User: The target is the ENTH domain of Dictyostelium discoideum epsin: DAVLNTPEIERKVRDATSNDKWGPSGTQMQEISRASYNYECFPIIMGVIWKRINDPGKFWRHVYKSLLLIDYLVRNGSPQVIRDCRHHTMEIKTLVEFQYIEEEKDVGLSVRERAKQVIDLLQDDQRIKEER

The starting binder is this nanobody: EVQLVESGGGLVQPGGSLRLSCAASGFTLSYYEMSWVRQAPGKGLEWIGRINDLGDKDYNPSLKSLVTISRDNSKNTLYLQMNSLRAEDTATYYCAREQYPGGWSGPDLSDLAYWGQGTTVTVSS

Where is the site?

Advisor: It includes the target's loop from Lys21 to Ser25 and helical residues such as Gly26, Thr27, Met29, Trp60, Tyr64, Tyr72, Arg114 and Gln117. The starting nanobody has no reliable predicted placement. Both chains are numbered sequentially, without an antibody scheme. All structures and outcomes here are computed, and none comes from an assay.

User: What does Q99R/W104Y/D111E do?

Advisor: Predicted binding is essentially unchanged. These CDR3 edits leave the nanobody without a definite position, so the starting sequence remains the template, the best design so far.

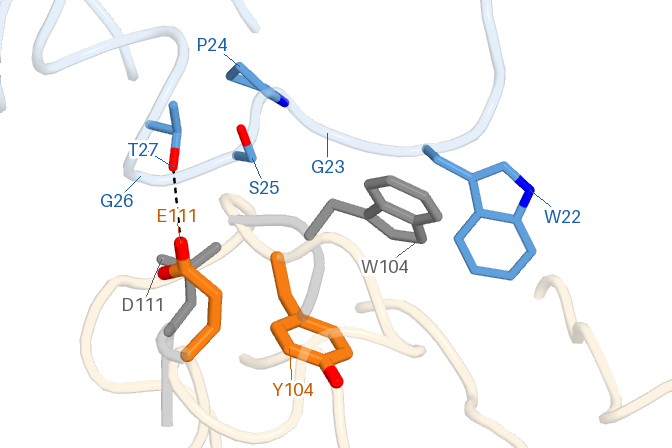
W104Y/D111E near target Trp22 to Thr27, with old side chains gray, new ones orange and target residues blue. Only one of the repeated predictions is pictured each time, with dashes for its possible hydrogen bonds; a bond that most other predictions lack is treated as absent in the text.

User: And Y31R/E33A/E98D/G103P?

Advisor: This design is predicted to bind worse. Neither it nor the template docks convincingly, so contacts cannot explain the loss.

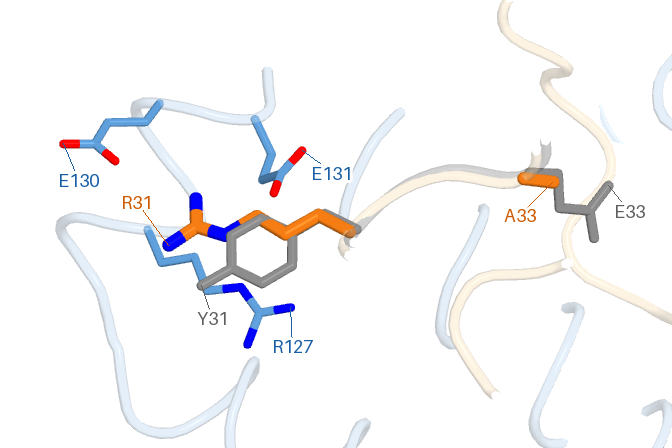
Y31R/E33A with target Arg127, Glu130 and Glu131, the old binder overlaid on the new pose.

User: What about K57T/Q99R/W104Y/D111E?

Advisor: The modelled interface improves, and this becomes the template. A defined pose appears: binder Tyr104 rests against target Trp22 and Ser25 and forms a backbone hydrogen bond with Pro24. Binder Glu111 hydrogen-bonds to target Thr27 and the Gly26 backbone, at a helix start, where carboxylates often fit well. Binder Arg99 has no consistent partner. Only K57T separates this from the first design, so it appears decisive here, though its faint contact with target Lys21 and Trp22 does not explain why.

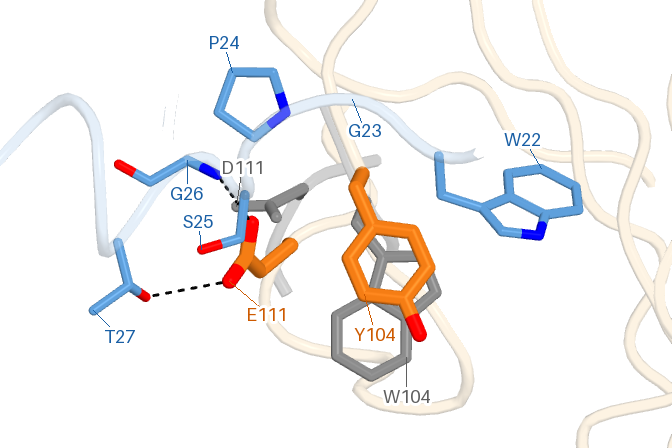
W104Y/D111E beside target Trp22 to Thr27.

User: How does Y31R/E33P/Y104W fare?

Advisor: It is computed to be neutral, and the template stays. Binder Trp104 adds a backbone hydrogen bond to target Gly23, while binder Pro33 gives up a marginal contact with target Trp22. Binder Arg31 keeps tyrosine's hydrogen bonds but brings positive charge near target Arg114. Gains and costs may cancel.

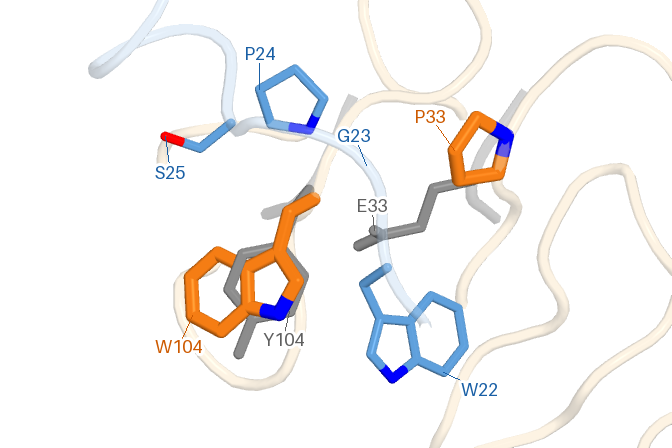
Y104W/E33P with target Trp22 to Ser25.

User: What happens with D53E/D58W/P101K?

Advisor: The design is less likely to bind, by the model, and loses its defined pose. In the template, binder Asp53 hydrogen-bonds to target Tyr64 and forms a salt bridge with Arg114, while binder Asp58 lies against target Trp22. A longer acid, a bulky ring or a lysine near that arginine could each be responsible.

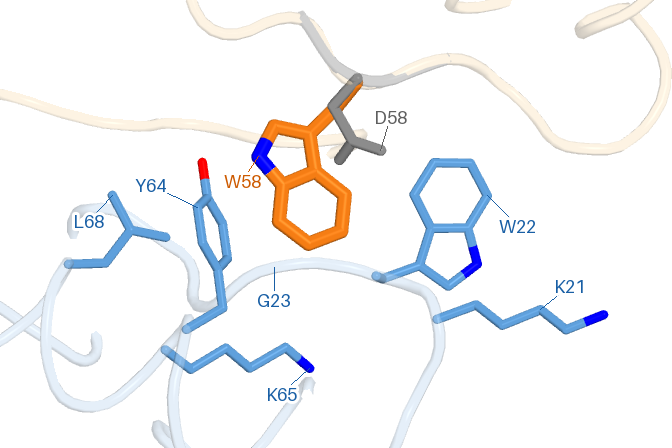
D58W with target residues including Trp22, Tyr64 and Leu68, the old binder overlaid on the new pose.

User: And Y31Q/N52L/G102L/Y104Q?

Advisor: This is expected to be a much weaker binder, with no dependable placement. Binder Asn52 and Tyr104 both lean on target Trp22 in the template, so replacing them may loosen that grip, though no edit is isolated.

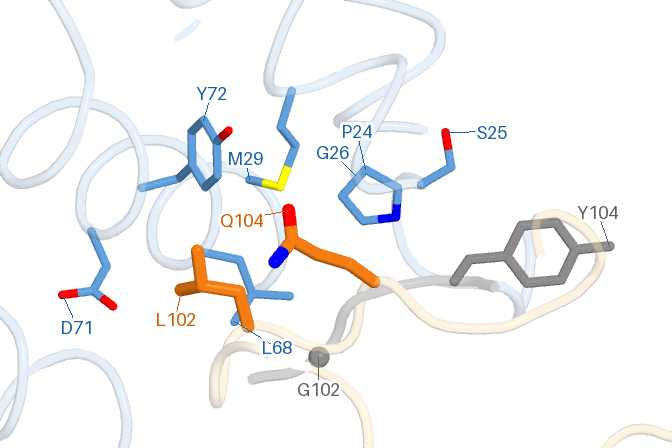
Y104Q/G102L with target residues including Pro24, Met29, Leu68 and Tyr72.

User: What does Y31R/E33A/Y100F/E111D give?

Advisor: Predicted binding stays level, so the template is kept. Binder Arg31 gains a salt bridge to target Glu113 but sits near the like-charged Arg114, and binder Phe100 reaches target Arg75 as well as Tyr72. Perhaps offsetting the gains, the binder's shorter Asp111 loses the hydrogen bond to target Thr27.

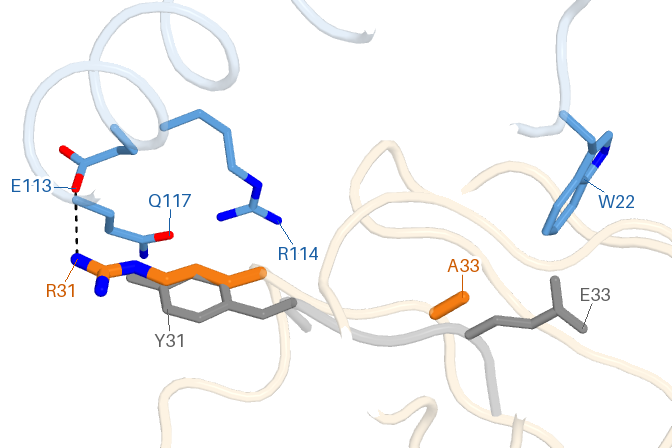
Y31R/E33A with target Trp22, Glu113, Arg114 and Gln117.

User: What about Y31F alone?

Advisor: The modelled interface holds steady, and the edit is not adopted. Binder Phe31 trades the hydrogen bond to target Gln117 for packing against Glu113 and Gln117, keeping its backbone bond to target Arg114. The hydroxyl seems dispensable here.

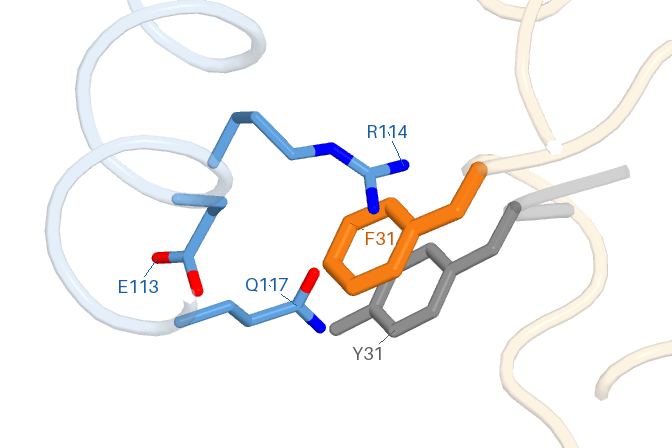
Y31F with target Glu113, Arg114 and Gln117.

User: And Y100F alone?

Advisor: It is computed to be unfavorable, and the pose becomes uncertain. Binder Tyr100 simply packs against target Tyr72 in this template, and phenylalanine is tolerated alongside Y31R/E33A/E111D, so the contacts offer no clear reason.

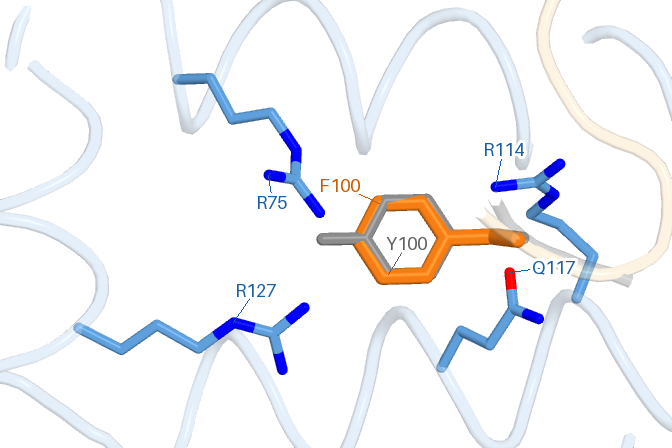
Y100F with target Arg75, Arg114, Gln117 and Arg127, the old binder overlaid on the new pose.

User: How does R50L/E98G/P101E fare?

Advisor: It is predicted to bind better and becomes the template. Where binder Pro101 only grazes target Leu68 and Arg114, Glu101 forms a salt bridge with that arginine, despite the target's nearby Asp71. Binder Leu50 keeps the contact with target Trp22, binder Gly98 makes no lasting contact, and binder Leu54 now meets target Tyr64. The salt bridge is a plausible cause, but the three edits are not separated.

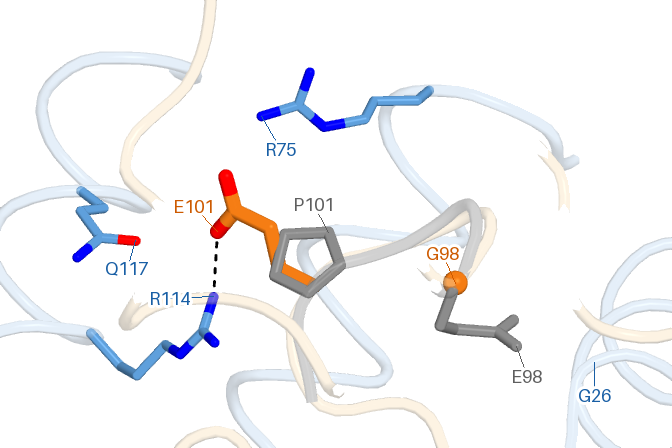
P101E/E98G with target Gly26, Arg75, Arg114 and Gln117.

User: What happens with L50R/E101P/Y104W?

Advisor: The modelled interface deteriorates. Binder Arg50 and Trp104 still contact target Trp22, but proline removes position 101's salt bridge to target Arg114. That fits a useful role for the glutamate without proving it.

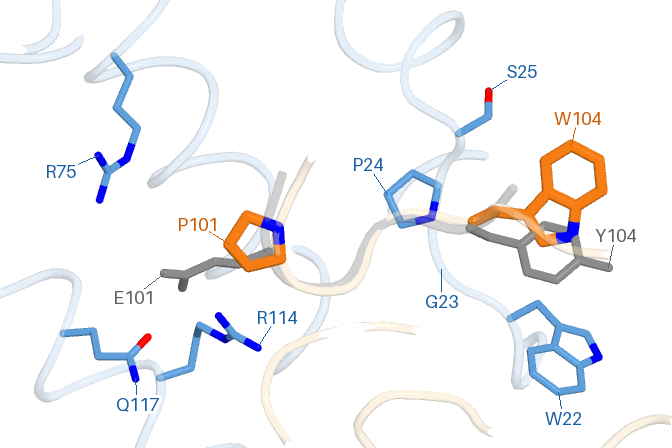
Y104W/E101P with target Trp22 to Ser25, Arg75, Arg114 and Gln117.

User: And D53Q/Y100V/E101V/Y104M?

Advisor: Binding is far less likely, by the model, and no clear pose remains. Both binder acids that pair with target Arg114 disappear, as does the ring against target Trp22. Either loss could matter.

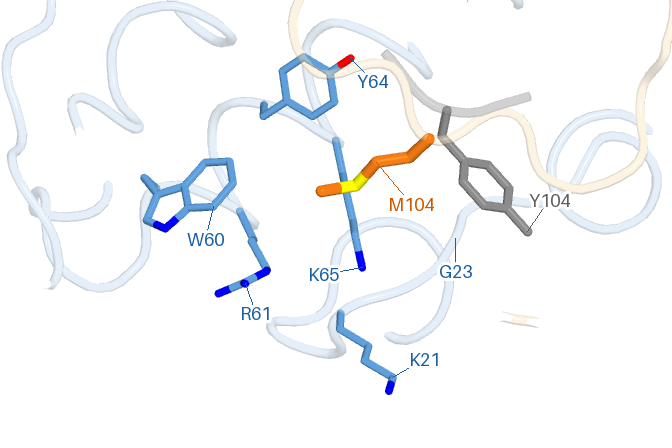
Y104M with target residues including Gly23, Trp60 and Tyr64, the old binder overlaid on the new pose.

User: What about Y100W/E101W/Y104I/E111L?

Advisor: The combination is computed to be strongly unfavorable and cannot be placed reliably. Hydrophobic side chains cannot reproduce binder Glu101's salt bridge or binder Glu111's hydrogen bonds, and the two tryptophans may also crowd the site.

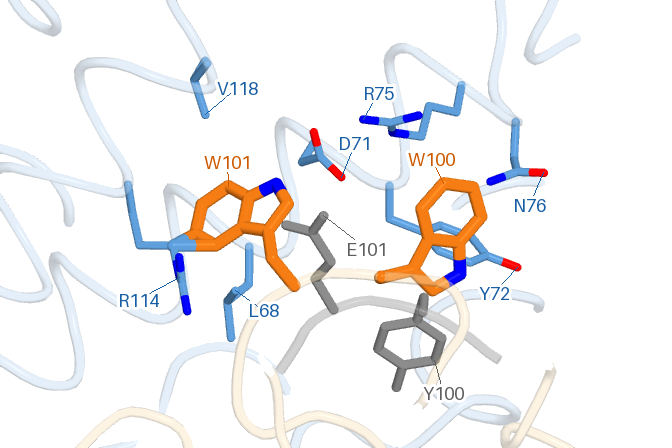
E101W/Y100W with target residues including Asp71, Tyr72, Arg75 and Arg114.

User: What does Y100V do alone?

Advisor: This design is expected to be a much stronger binder and becomes the template. In the outgoing template, binder Tyr100 hydrogen-bonds to the target backbone from Pro24 to Gly26. Valine gives up those bonds but still packs against target Gly26, Met29 and Tyr72. Binder Leu50 leaves target Trp22, while binder Arg99 now lies against target Gly26 and hydrogen-bonds to Thr27 and Gln30. The smaller side chain may let its neighbor settle in. Valine also appears in D53Q/Y100V/E101V/Y104M, so grouped edits can hide a favorable one.

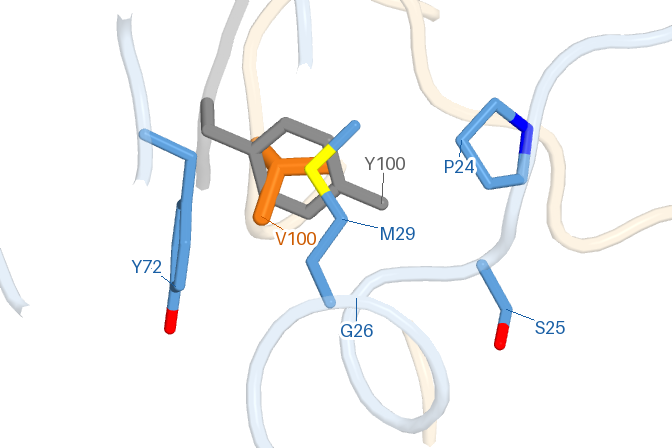
Y100V with target Pro24, Ser25, Gly26, Met29 and Tyr72.

User: And V100Y/Y104W/E111D?

Advisor: It is predicted to bind far worse. The pose shifts, with binder Trp104 reaching target Trp60, Tyr64 and Ser110. Binder Asp111 lacks the bonds to target Thr27, binder Tyr31 leaves target Gln117, and binder Asn52 leaves target Trp22. Restoring tyrosine at 100 probably contributes, and tryptophan's extra contacts do not appear to compensate.

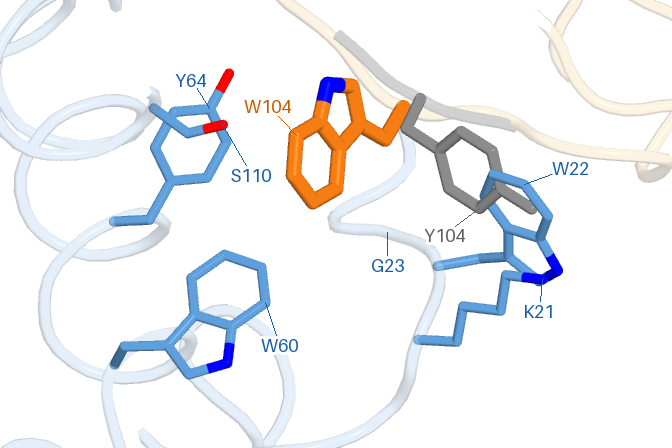
Y104W with target residues including Trp22, Trp60, Tyr64 and Ser110, the old binder overlaid on the new pose.

User: How does T57M fare?

Advisor: Expected binding is about the same, and the template stays. Either side chain only brushes target Trp22, and the loss of binder Asn52's contact with that ring has little apparent effect.

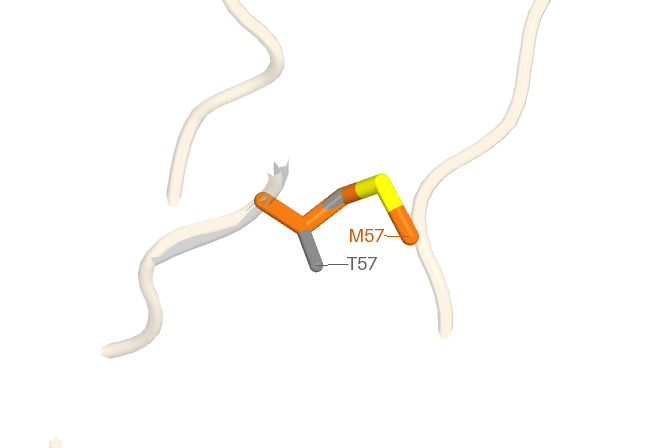
T57M, with no target residue close enough to draw.

User: What about Y31S/D56V/Y104M?

Advisor: The modelled interface deteriorates sharply. Binder Ser31 no longer reaches target Gln117, and binder Val56 lacks aspartate's packing against target Lys21 and Trp22. In a shifted pose, binder Met104 reaches target Tyr64 and Leu68, while binder Asp53 loses its hold on that tyrosine. The cost may be shared among these changes.

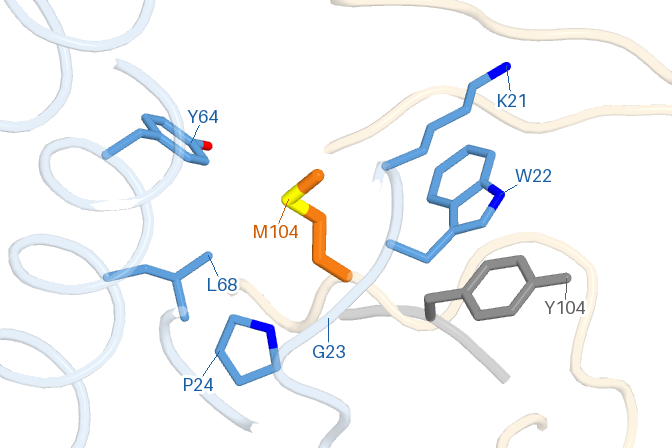
Y104M with target Lys21 to Pro24, Tyr64 and Leu68.

User: And R99G/V100Y/G103A/Y104W?

Advisor: A much weaker binder is expected. Binder Gly99 cannot make arginine's hydrogen bonds to target Thr27 and Gln30, and binder Ala103 only skims target Leu68. The pose shifts, with contacts changing much as in V100Y/Y104W/E111D, which suggests that the shared bulky pair displaces the nanobody.

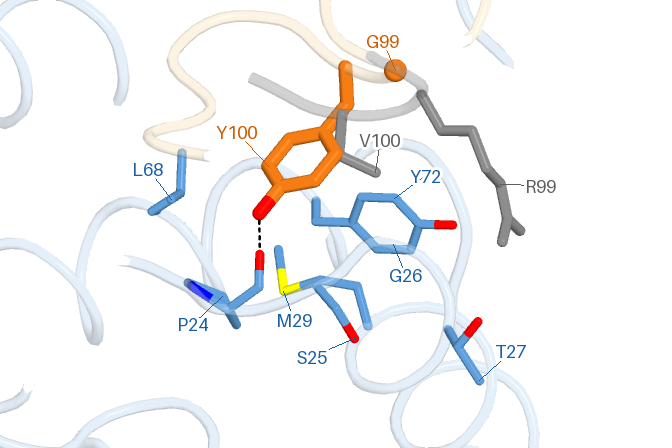
V100Y/R99G with target Pro24 to Thr27, Met29, Leu68 and Tyr72.

User: Which design is best overall?

Advisor: The Y100V design, which is predicted to bind far better than the start and has a confidently modelled interface. It carries R50L/K57T/E98G/Q99R/Y100V/P101E/W104Y/D111E.

Its sequence is: EVQLVESGGGLVQPGGSLRLSCAASGFTLSYYEMSWVRQAPGKGLEWIGLINDLGDTDYNPSLKSLVTISRDNSKNTLYLQMNSLRAEDTATYYCARGRVEGGYSGPDLSELAYWGQGTTVTVSS

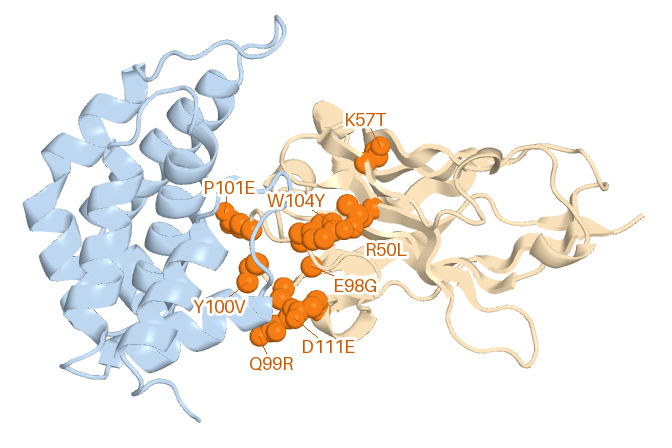
The final complex, with the target pale blue, the binder pale orange and side chains that differ from the start as orange spheres.

User: What does this target want from a binder?

Advisor: In CDR3, the predictions favor a compact hydrophobic valine at 100 against target Met29 and Tyr72, with binder Arg99 and Glu111 hydrogen-bonding around target Thr27. They favor acids at binder 53 and 101 to pair with target Arg114. Binder Asn52, Asp56, Asp58 and Tyr104 surround target Trp22, binder Leu54 covers target Trp60 and Tyr64, and a large side chain at binder 31 reaches target Gln117. Threonine is preferred over lysine at binder 57, where methionine is also tolerated. Only the gains at 57 and 100 are isolated; the rest is inferred from grouped edits and contacts.

The predictions disfavor designs that remove those acids, return an aromatic ring to 100, especially with tryptophan at 104, or put a non-aromatic residue at 104. Extra contacts alone do not ensure better predicted binding, particularly when they displace existing ones.